A phenylalanine, the only one in the binding site, sat among valines and leucines on a helical face of the target, the DNA pilot protein of an uncultured Caudovirales phage. A minibinder of 63 residues laid two helices along that face. All structures and binding effects here were computed, and however plausible, none was measured.

Target sequence: MSMTDAYNQDFGLSEAAQIARRQKRSIANQQAAMLGQQRGSRNIADITKAGVQGFNPTVSAYGRRGLAGPNVQSGIARKGLEDYAAGIQARLGAEQISMQDELNKIAMNESLDQEDLNAYLAEQRLQKQRDIINAATQLRSFSSY

Starting binder, the first reference: MTNDEAIARNKELIAMLNEILEKVMAAPDEPDIMKRAKEIGKELKEVKKLMDEHAEKHKKANQ

A model of the two together, with the target as the first chain:
């Protein structure tokens, strides 16, 4: 292996390592996003389950108080059921916001990771250019003799 | 199923649930709230079934 081949191989291994590191971090960000969405789906199902299971007992409680039933009009029962439904909607909305915030953070990490790789590659290009110029300058100095 | 398809299905199921909940919140004075609640309860159980099925399908898609 020539000295030029060893030099090029060393630069290639450093760049390859940084690209592989970036790919590994990108896979981790993708996995975090998929797991976050999957957990969000489970959370939404759990909120729905609790809301559905609590609905009829809530209605029945108003019936036992004499605030609901045939030929009974009750603003208290109606308001109580409206508050119950609004509570479920608020929990669903909060979960959707929580999921979006988590996904936004992962997307920001992905973007920053790509910018880091781009900056590294740009610096390596400049270093290669400086190395080439320095080598050419030294050859010119030897040729003056 | 892709994650984008799973997100779209989540939004669809939430919209279905919200539509049913709006029936509770927007109802005029109903003389028989217990009868109306029984009817709404059936709709809620259907959406719960769809949400449970989706959550399991979404979990399997990433395994």
């Amino acid at each position: 292996m020539s000295m030029t081949d060893a030099y090029n191989q060393d630069f290639g291994l450093s760049e390859a390592a940084q690209i592989a590191r970036r790919q590994k971090r990108s896979i981790a960000n993708q996995q975090a996003a998929m797991l976050g969405q999957q957990r969000g789906s489970r959370n939404i199902a759990d909120i729905t389950k609790a809301g559905v299971q609590g609905f009829n007992p809530t209605v029945s409680a108003y019936g036992r108080r004499g605030l609901a039933g045939p030929n009974v009009q009750s603003g208290i029962a109606r308001k109580g059921l409206e508050d119950y439904a609004a509570g479920i909607q608020a929990r669903l909305g909060a979960e959707q916001i929580s999921m979006q915030d988590e996904l936004n953070k992962i997307a920001m990490n992905e973007s920053l990771d790509q910018e880091d790789l781009n900056a590294y590659l740009a610096e390596q290009r400049l270093q290669k250019q400086r190395d080439i110029i320095n080598a050419a300058t030294q050859l010119r100095s030897f040729s003056s003799y | 199923m892709t994650n984008d398809e799973a997100i779209a299905r989540n939004k669809e199921l939430i919209a279905m649930l919200n539509e049913i909940l709006e029936k509770v919140m927007a109802a005029p004075d109903e003389p028989d709230i217990m009868k109306r609640a029984k009817e709404i309860g059936k709709e809620l159980k259907e959406v719960k079934k769809l949400m449970d099925e989706h959550a399991e399908k979404h979990k399997k898609a990433n395994q």

Step 1 applied E30D/N62H to the binder. E30, in the loop, had no steady partner, while N62, at the end of helix 2, rested on target Q38. The predicted effect on binding was detrimental. The variant could not be placed reliably, so neither mutation could be singled out.

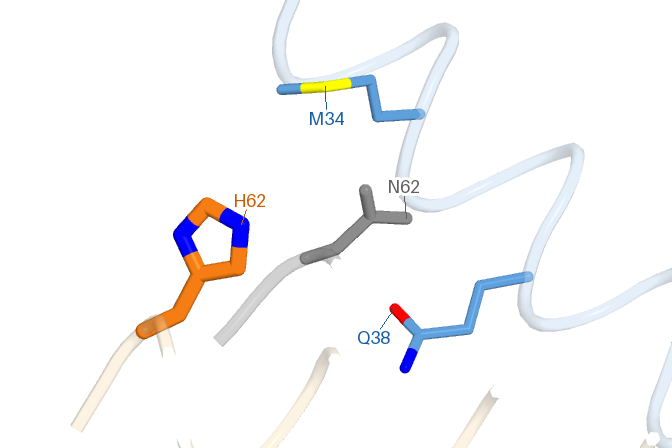
N62H near target M34 and Q38, overlaid on the reference pose, with the old side chain gray, the new one orange and target residues blue. The close-ups each come from a single predicted structure, whose polar contacts are dashed; a bond that most other predictions lack is treated as absent in the text.

Step 2 was M25K/A37L. In helix 1, M25 lay against target A85 and A86; in helix 2, A37 met target F55 and V59. Judged against the reference, the modelled hold was looser. No dependable pose emerged. A charge beside two alanines may have been unwelcome, but the mutations were not separated.

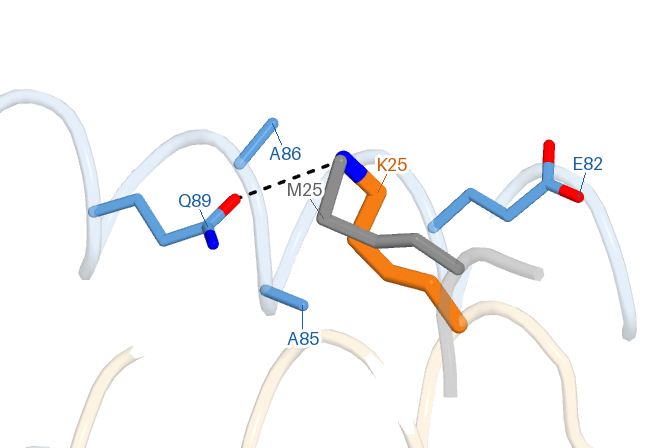
M25K with target E82, A85, A86 and Q89.

Step 3, I7Y/N10V, changed helix 1, where I7 touched target Q37 and N10 hydrogen-bonded to target S41. With both applied, predicted binding was reduced. The pose was uncertain. A valine side chain cannot form that hydrogen bond, which was one possible cost; the bulk of tyrosine was another.

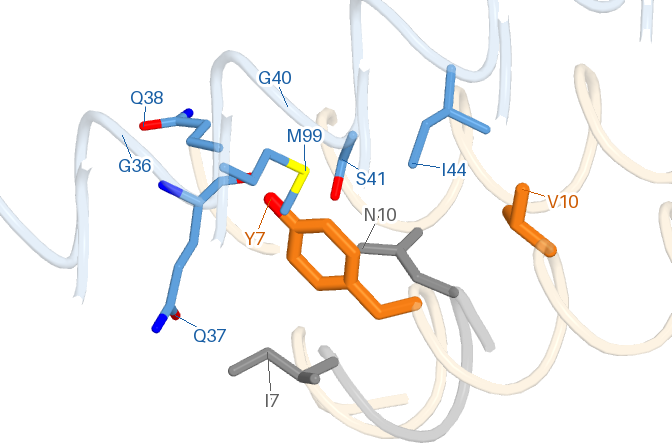
I7Y/N10V overlaid on the reference pose, near target Q37, S41, I44 and M99.

Step 4 tried N3L near the start of helix 1, where the asparagine contacted target M34. The variant was a drop, expected to bind worse. Leucine ordinarily suits a methionine neighbor, and with no trustworthy pose the contacts offered no explanation.

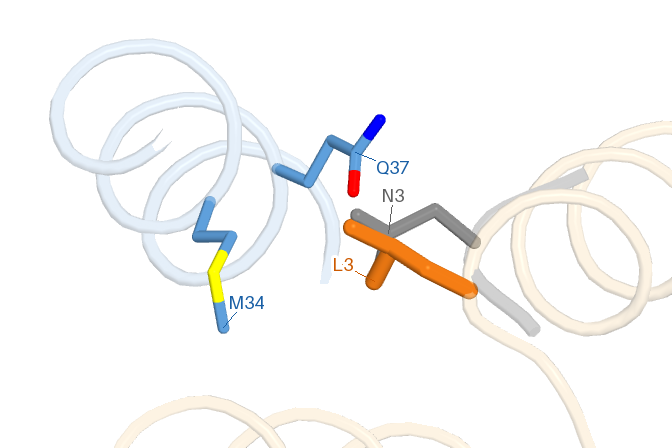
N3L with target M34 and Q37.

Step 5, N3F/N10T, replaced the asparagines that touched target M34 and hydrogen-bonded to target S41, respectively. The computed effect on binding was unfavorable. Placement was again unresolved. Threonine might have been too short to keep the bond, or the aromatic ring awkward to fit.

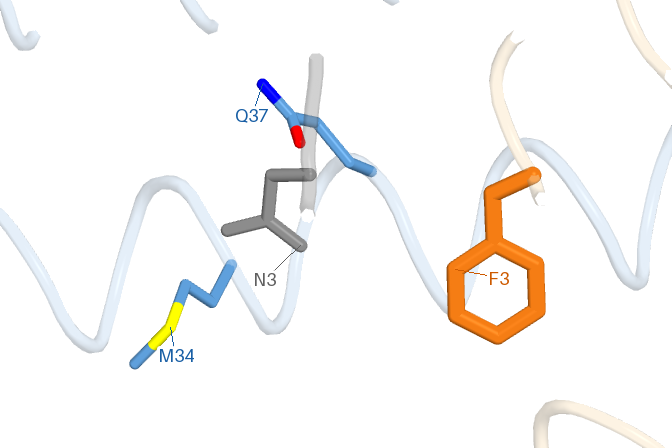
N3F overlaid on the reference pose, beside target M34 and Q37.

Step 6 was L44A, in the middle of helix 2, where the leucine sat against target V52 and F55. The predicted hold was looser than the reference's. Although no reliable geometry remained to inspect, alanine probably left this hydrophobic patch poorly covered.

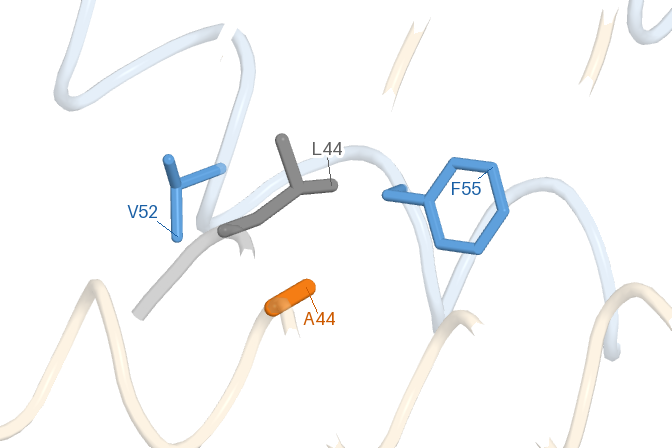
L44A with target V52 and F55.

Step 7 was L21V/P31T. L21 of helix 1 nestled among target A85, I88 and Q89, and P31 in the loop only grazed target G69 and P70. With the pair in place, modelled binding was reduced, and the binder found no convincing position. Valine's shorter reach or a floppier loop could have been responsible.

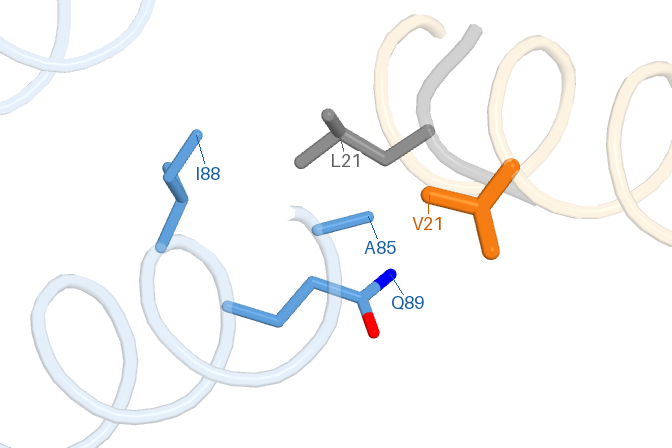
L21V overlaid on the reference pose, with target A85, I88 and Q89.

Step 8 introduced N18K in helix 1, at a residue that merely brushed target Q89 and L92. This was a drop, predicted to bind worse. The pose was unreliable, and such marginal original contacts did not explain the loss.

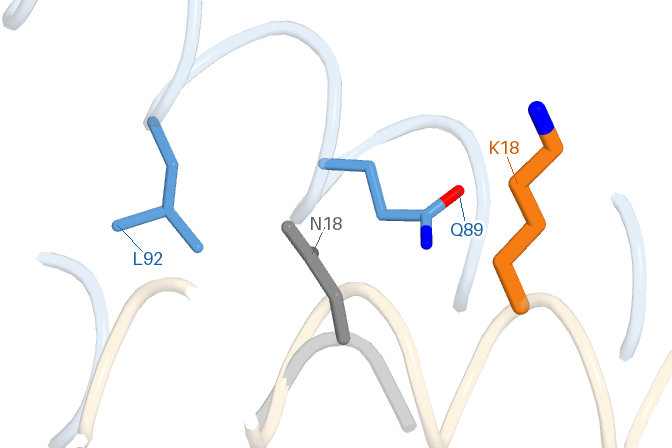
N18K overlaid on the reference pose, with target Q89 and L92.

Step 9 made H58V, late in helix 2 of the starting binder. The histidine leaned on target Q37 and Q38 and hydrogen-bonded to target S41. The predicted effect on binding was strongly favorable, and the variant became the reference. V58 kept both glutamine contacts without the hydrogen bond. Binder A6 reached target Q37, binder I7 moved from that glutamine to target L103, and binder D52 formed a salt bridge with target R42, while the backbone of binder A27 lost its bond to target R78. A compact side chain plausibly let the helices settle better than the imidazole ring had allowed, outweighing the lost bonds.

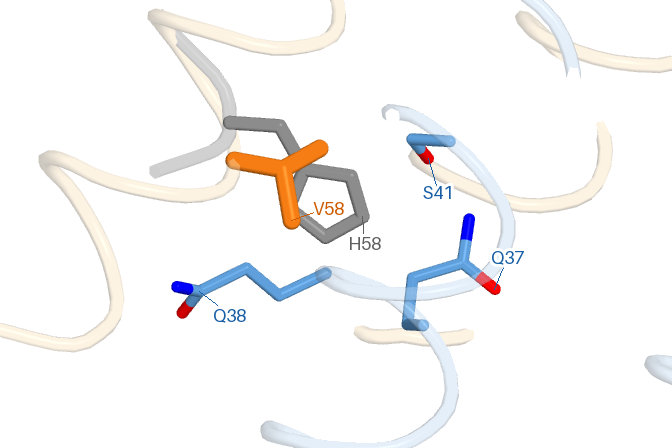
H58V with target Q37, Q38 and S41.

Step 10 added M25H/D29W at the end of helix 1. M25 now lay against target E82 and A85, and D29 skimmed target Q73. Against the new reference, the computed hold was far looser, with no credible pose. Two rigid rings may have fitted badly where a flexible chain and a small acid had been, though their shares were unknown.

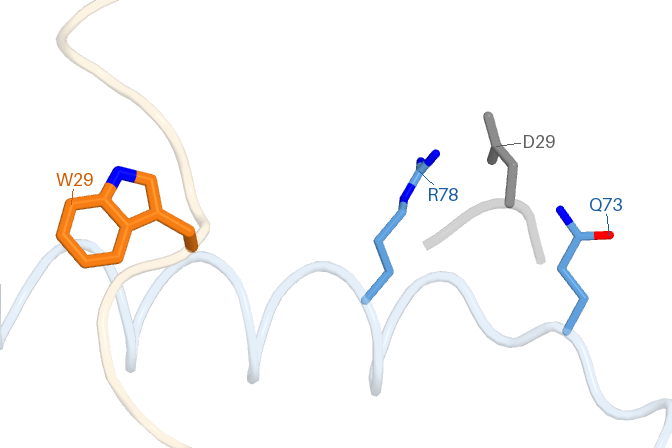
D29W overlaid on the reference pose, near target Q73 and R78.

Step 11 repeated N3L, now alongside V58, with N3 touching target A33. With it applied, predicted binding was enhanced, and the mutation was carried forward. L3 contacted both A33 and M34 of the target. Binder I7 regained target Q37, and binder P28 and K45 met target L81 and V52, respectively; binder N10 lost its bond to target S41, and binder L44 its contact with target V52. Since the same mutation had fared worse in step 4, the leucine probably paid off on this nonpolar patch only once V58 had adjusted how the binder sat.

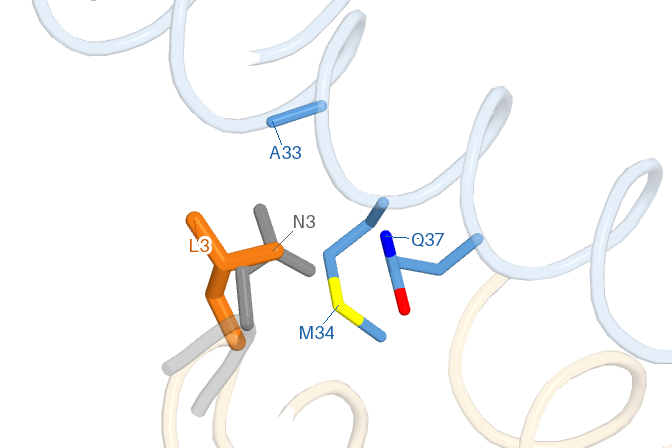
N3L with target A33, M34 and Q37.

Step 12 was V24I/M34K. Binder V24, in helix 1, touched target F55, L81 and A85, and binder M34, in helix 2, touched target V59. The prediction was no real gain or loss, so the reference stayed. I24 kept target F55 and L81 and traded A85 for Y84, whereas K34 had no steady partner and binder I33 left target A68. Either both positions were tolerant or the effects offset each other.

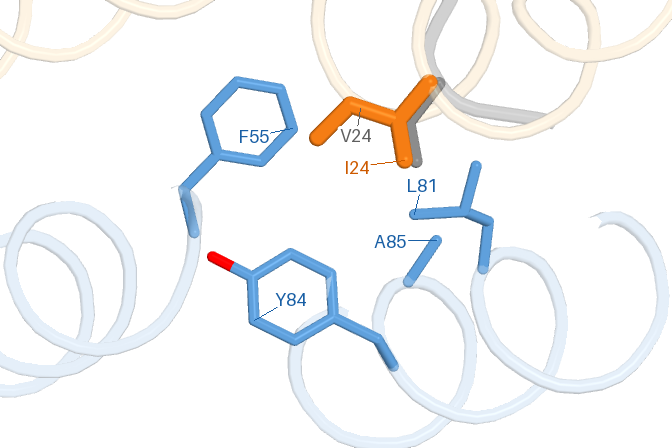
V24I with target F55, L81, Y84 and A85.

Step 13, L21A/I33V, shortened two side chains: L21, against target A85, I88 and Q89, and I33, early in helix 2, against target A68. The modelled effect on binding was severely detrimental. A21 retained only target Q89, and V33 scarcely reached target S74 and L81. Binder V24, M25 and P28 also lost target F55, A85 and R78, respectively. Losing the leucine's packing seemed the likelier cause, in line with step 7, although neither step changed it alone.

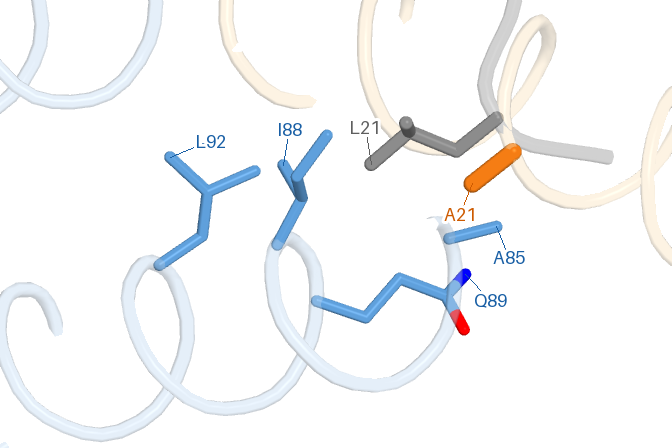
L21A with target A85, I88, Q89 and L92.

Step 14 applied A37L/M51A to helix 2. A37 faced target F55 and V59, and M51 spanned target I44, A45 and T48. The predicted hold was firmer, and this variant became the reference. L37 kept the same partners with a larger side chain, while A51 touched only target A45. Binder A6 gained target M34, and binder N10 hydrogen-bonded to the side chain and backbone of target Q37. Binder V24 lost target F55 and A85, and binder I33 lost target A68. Leucine may have covered the aromatic patch more fully, or removing methionine may have eased the fit. A37L had also been in the losing pair of step 2, so it could not take the credit alone.

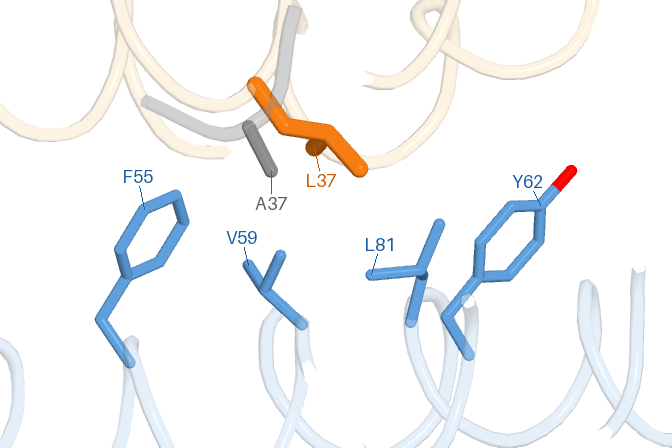
A37L with target F55, V59, Y62 and L81.

Step 15 was L44I/K59S, also in helix 2. L44 covered target G51, V52 and F55, and K59 lay along target Q38. With both applied, computed binding was roughly maintained, and neither was kept. The isoleucine held target V52 and F55, while the serine hardly reached Q38. Binder V47 took over from binder K48 in touching target T48. An equally large hydrophobic residue apparently served where alanine had not.

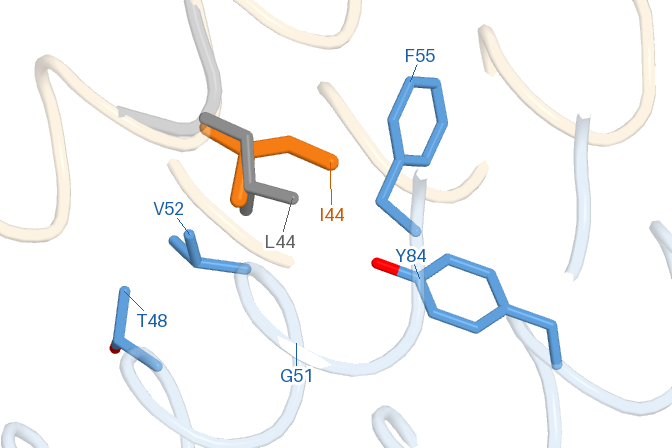
L44I with target T48, G51, V52, F55 and Y84.

Step 16 tried I33P, where the isoleucine now rested on target Y62. The variant brought no clear gain or loss in predicted binding, and the reference stood. P33 kept the tyrosine contact. Proline is often tolerated in the first turn of a helix, where its missing amide hydrogen matters little, which may have applied here.

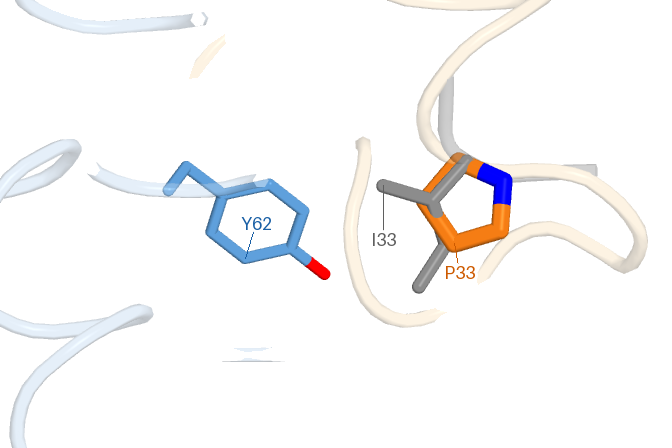
I33P with target Y62.

The best design overall was that of step 14, carrying N3L/A37L/M51A/H58V. It was predicted to bind far better than the start, and its interface was modelled with confidence.

Final sequence: MTLDEAIARNKELIAMLNEILEKVMAAPDEPDIMKRLKEIGKELKEVKKLADEHAEKVKKANQ

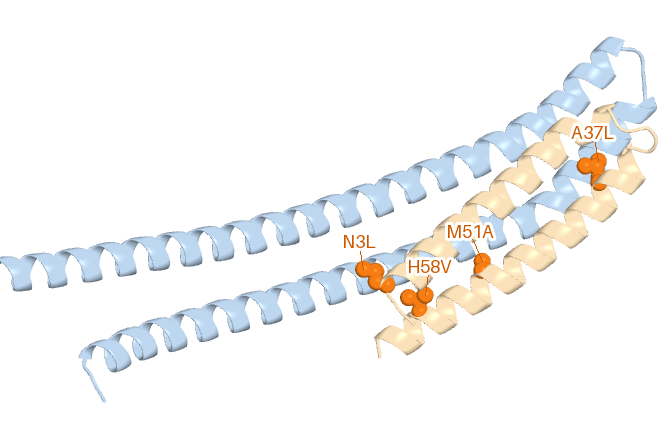
The final complex, with the target pale blue, the binder pale orange and the side chains of N3L/A37L/M51A/H58V as orange spheres.

The predictions favored a binder that covered the target's nonpolar face with aliphatic side chains. Binder L37, I40 and L44 surrounded target F55, while binder I14, L17, L21, V24 and M25 followed the target helix bearing L81, A85, I88, L92 and Q96. Binder position 44 appeared to need the bulk of leucine or isoleucine, and position 21 probably needed leucine's reach. Near target Q38, compact valine was strongly preferred to histidine at binder position 58, and only with it was leucine favored at position 3, against target A33 and M34. Leucine at binder position 37 and alanine at 51 were supported as a pair.

Polar contacts completed the modelled interface, with binder N10, E22, D29 and N62 meeting target Q37, Q89, R78 and Q38, respectively, though none was tested alone. Binder positions 24, 33, 34 and 59 accepted some change. The predictions argued against shrinking binder L21 or L44, against lysine at position 18, and, less certainly because the mutations came in pairs, against polar replacements for M25 or large aromatic rings at positions 3, 7 and 29.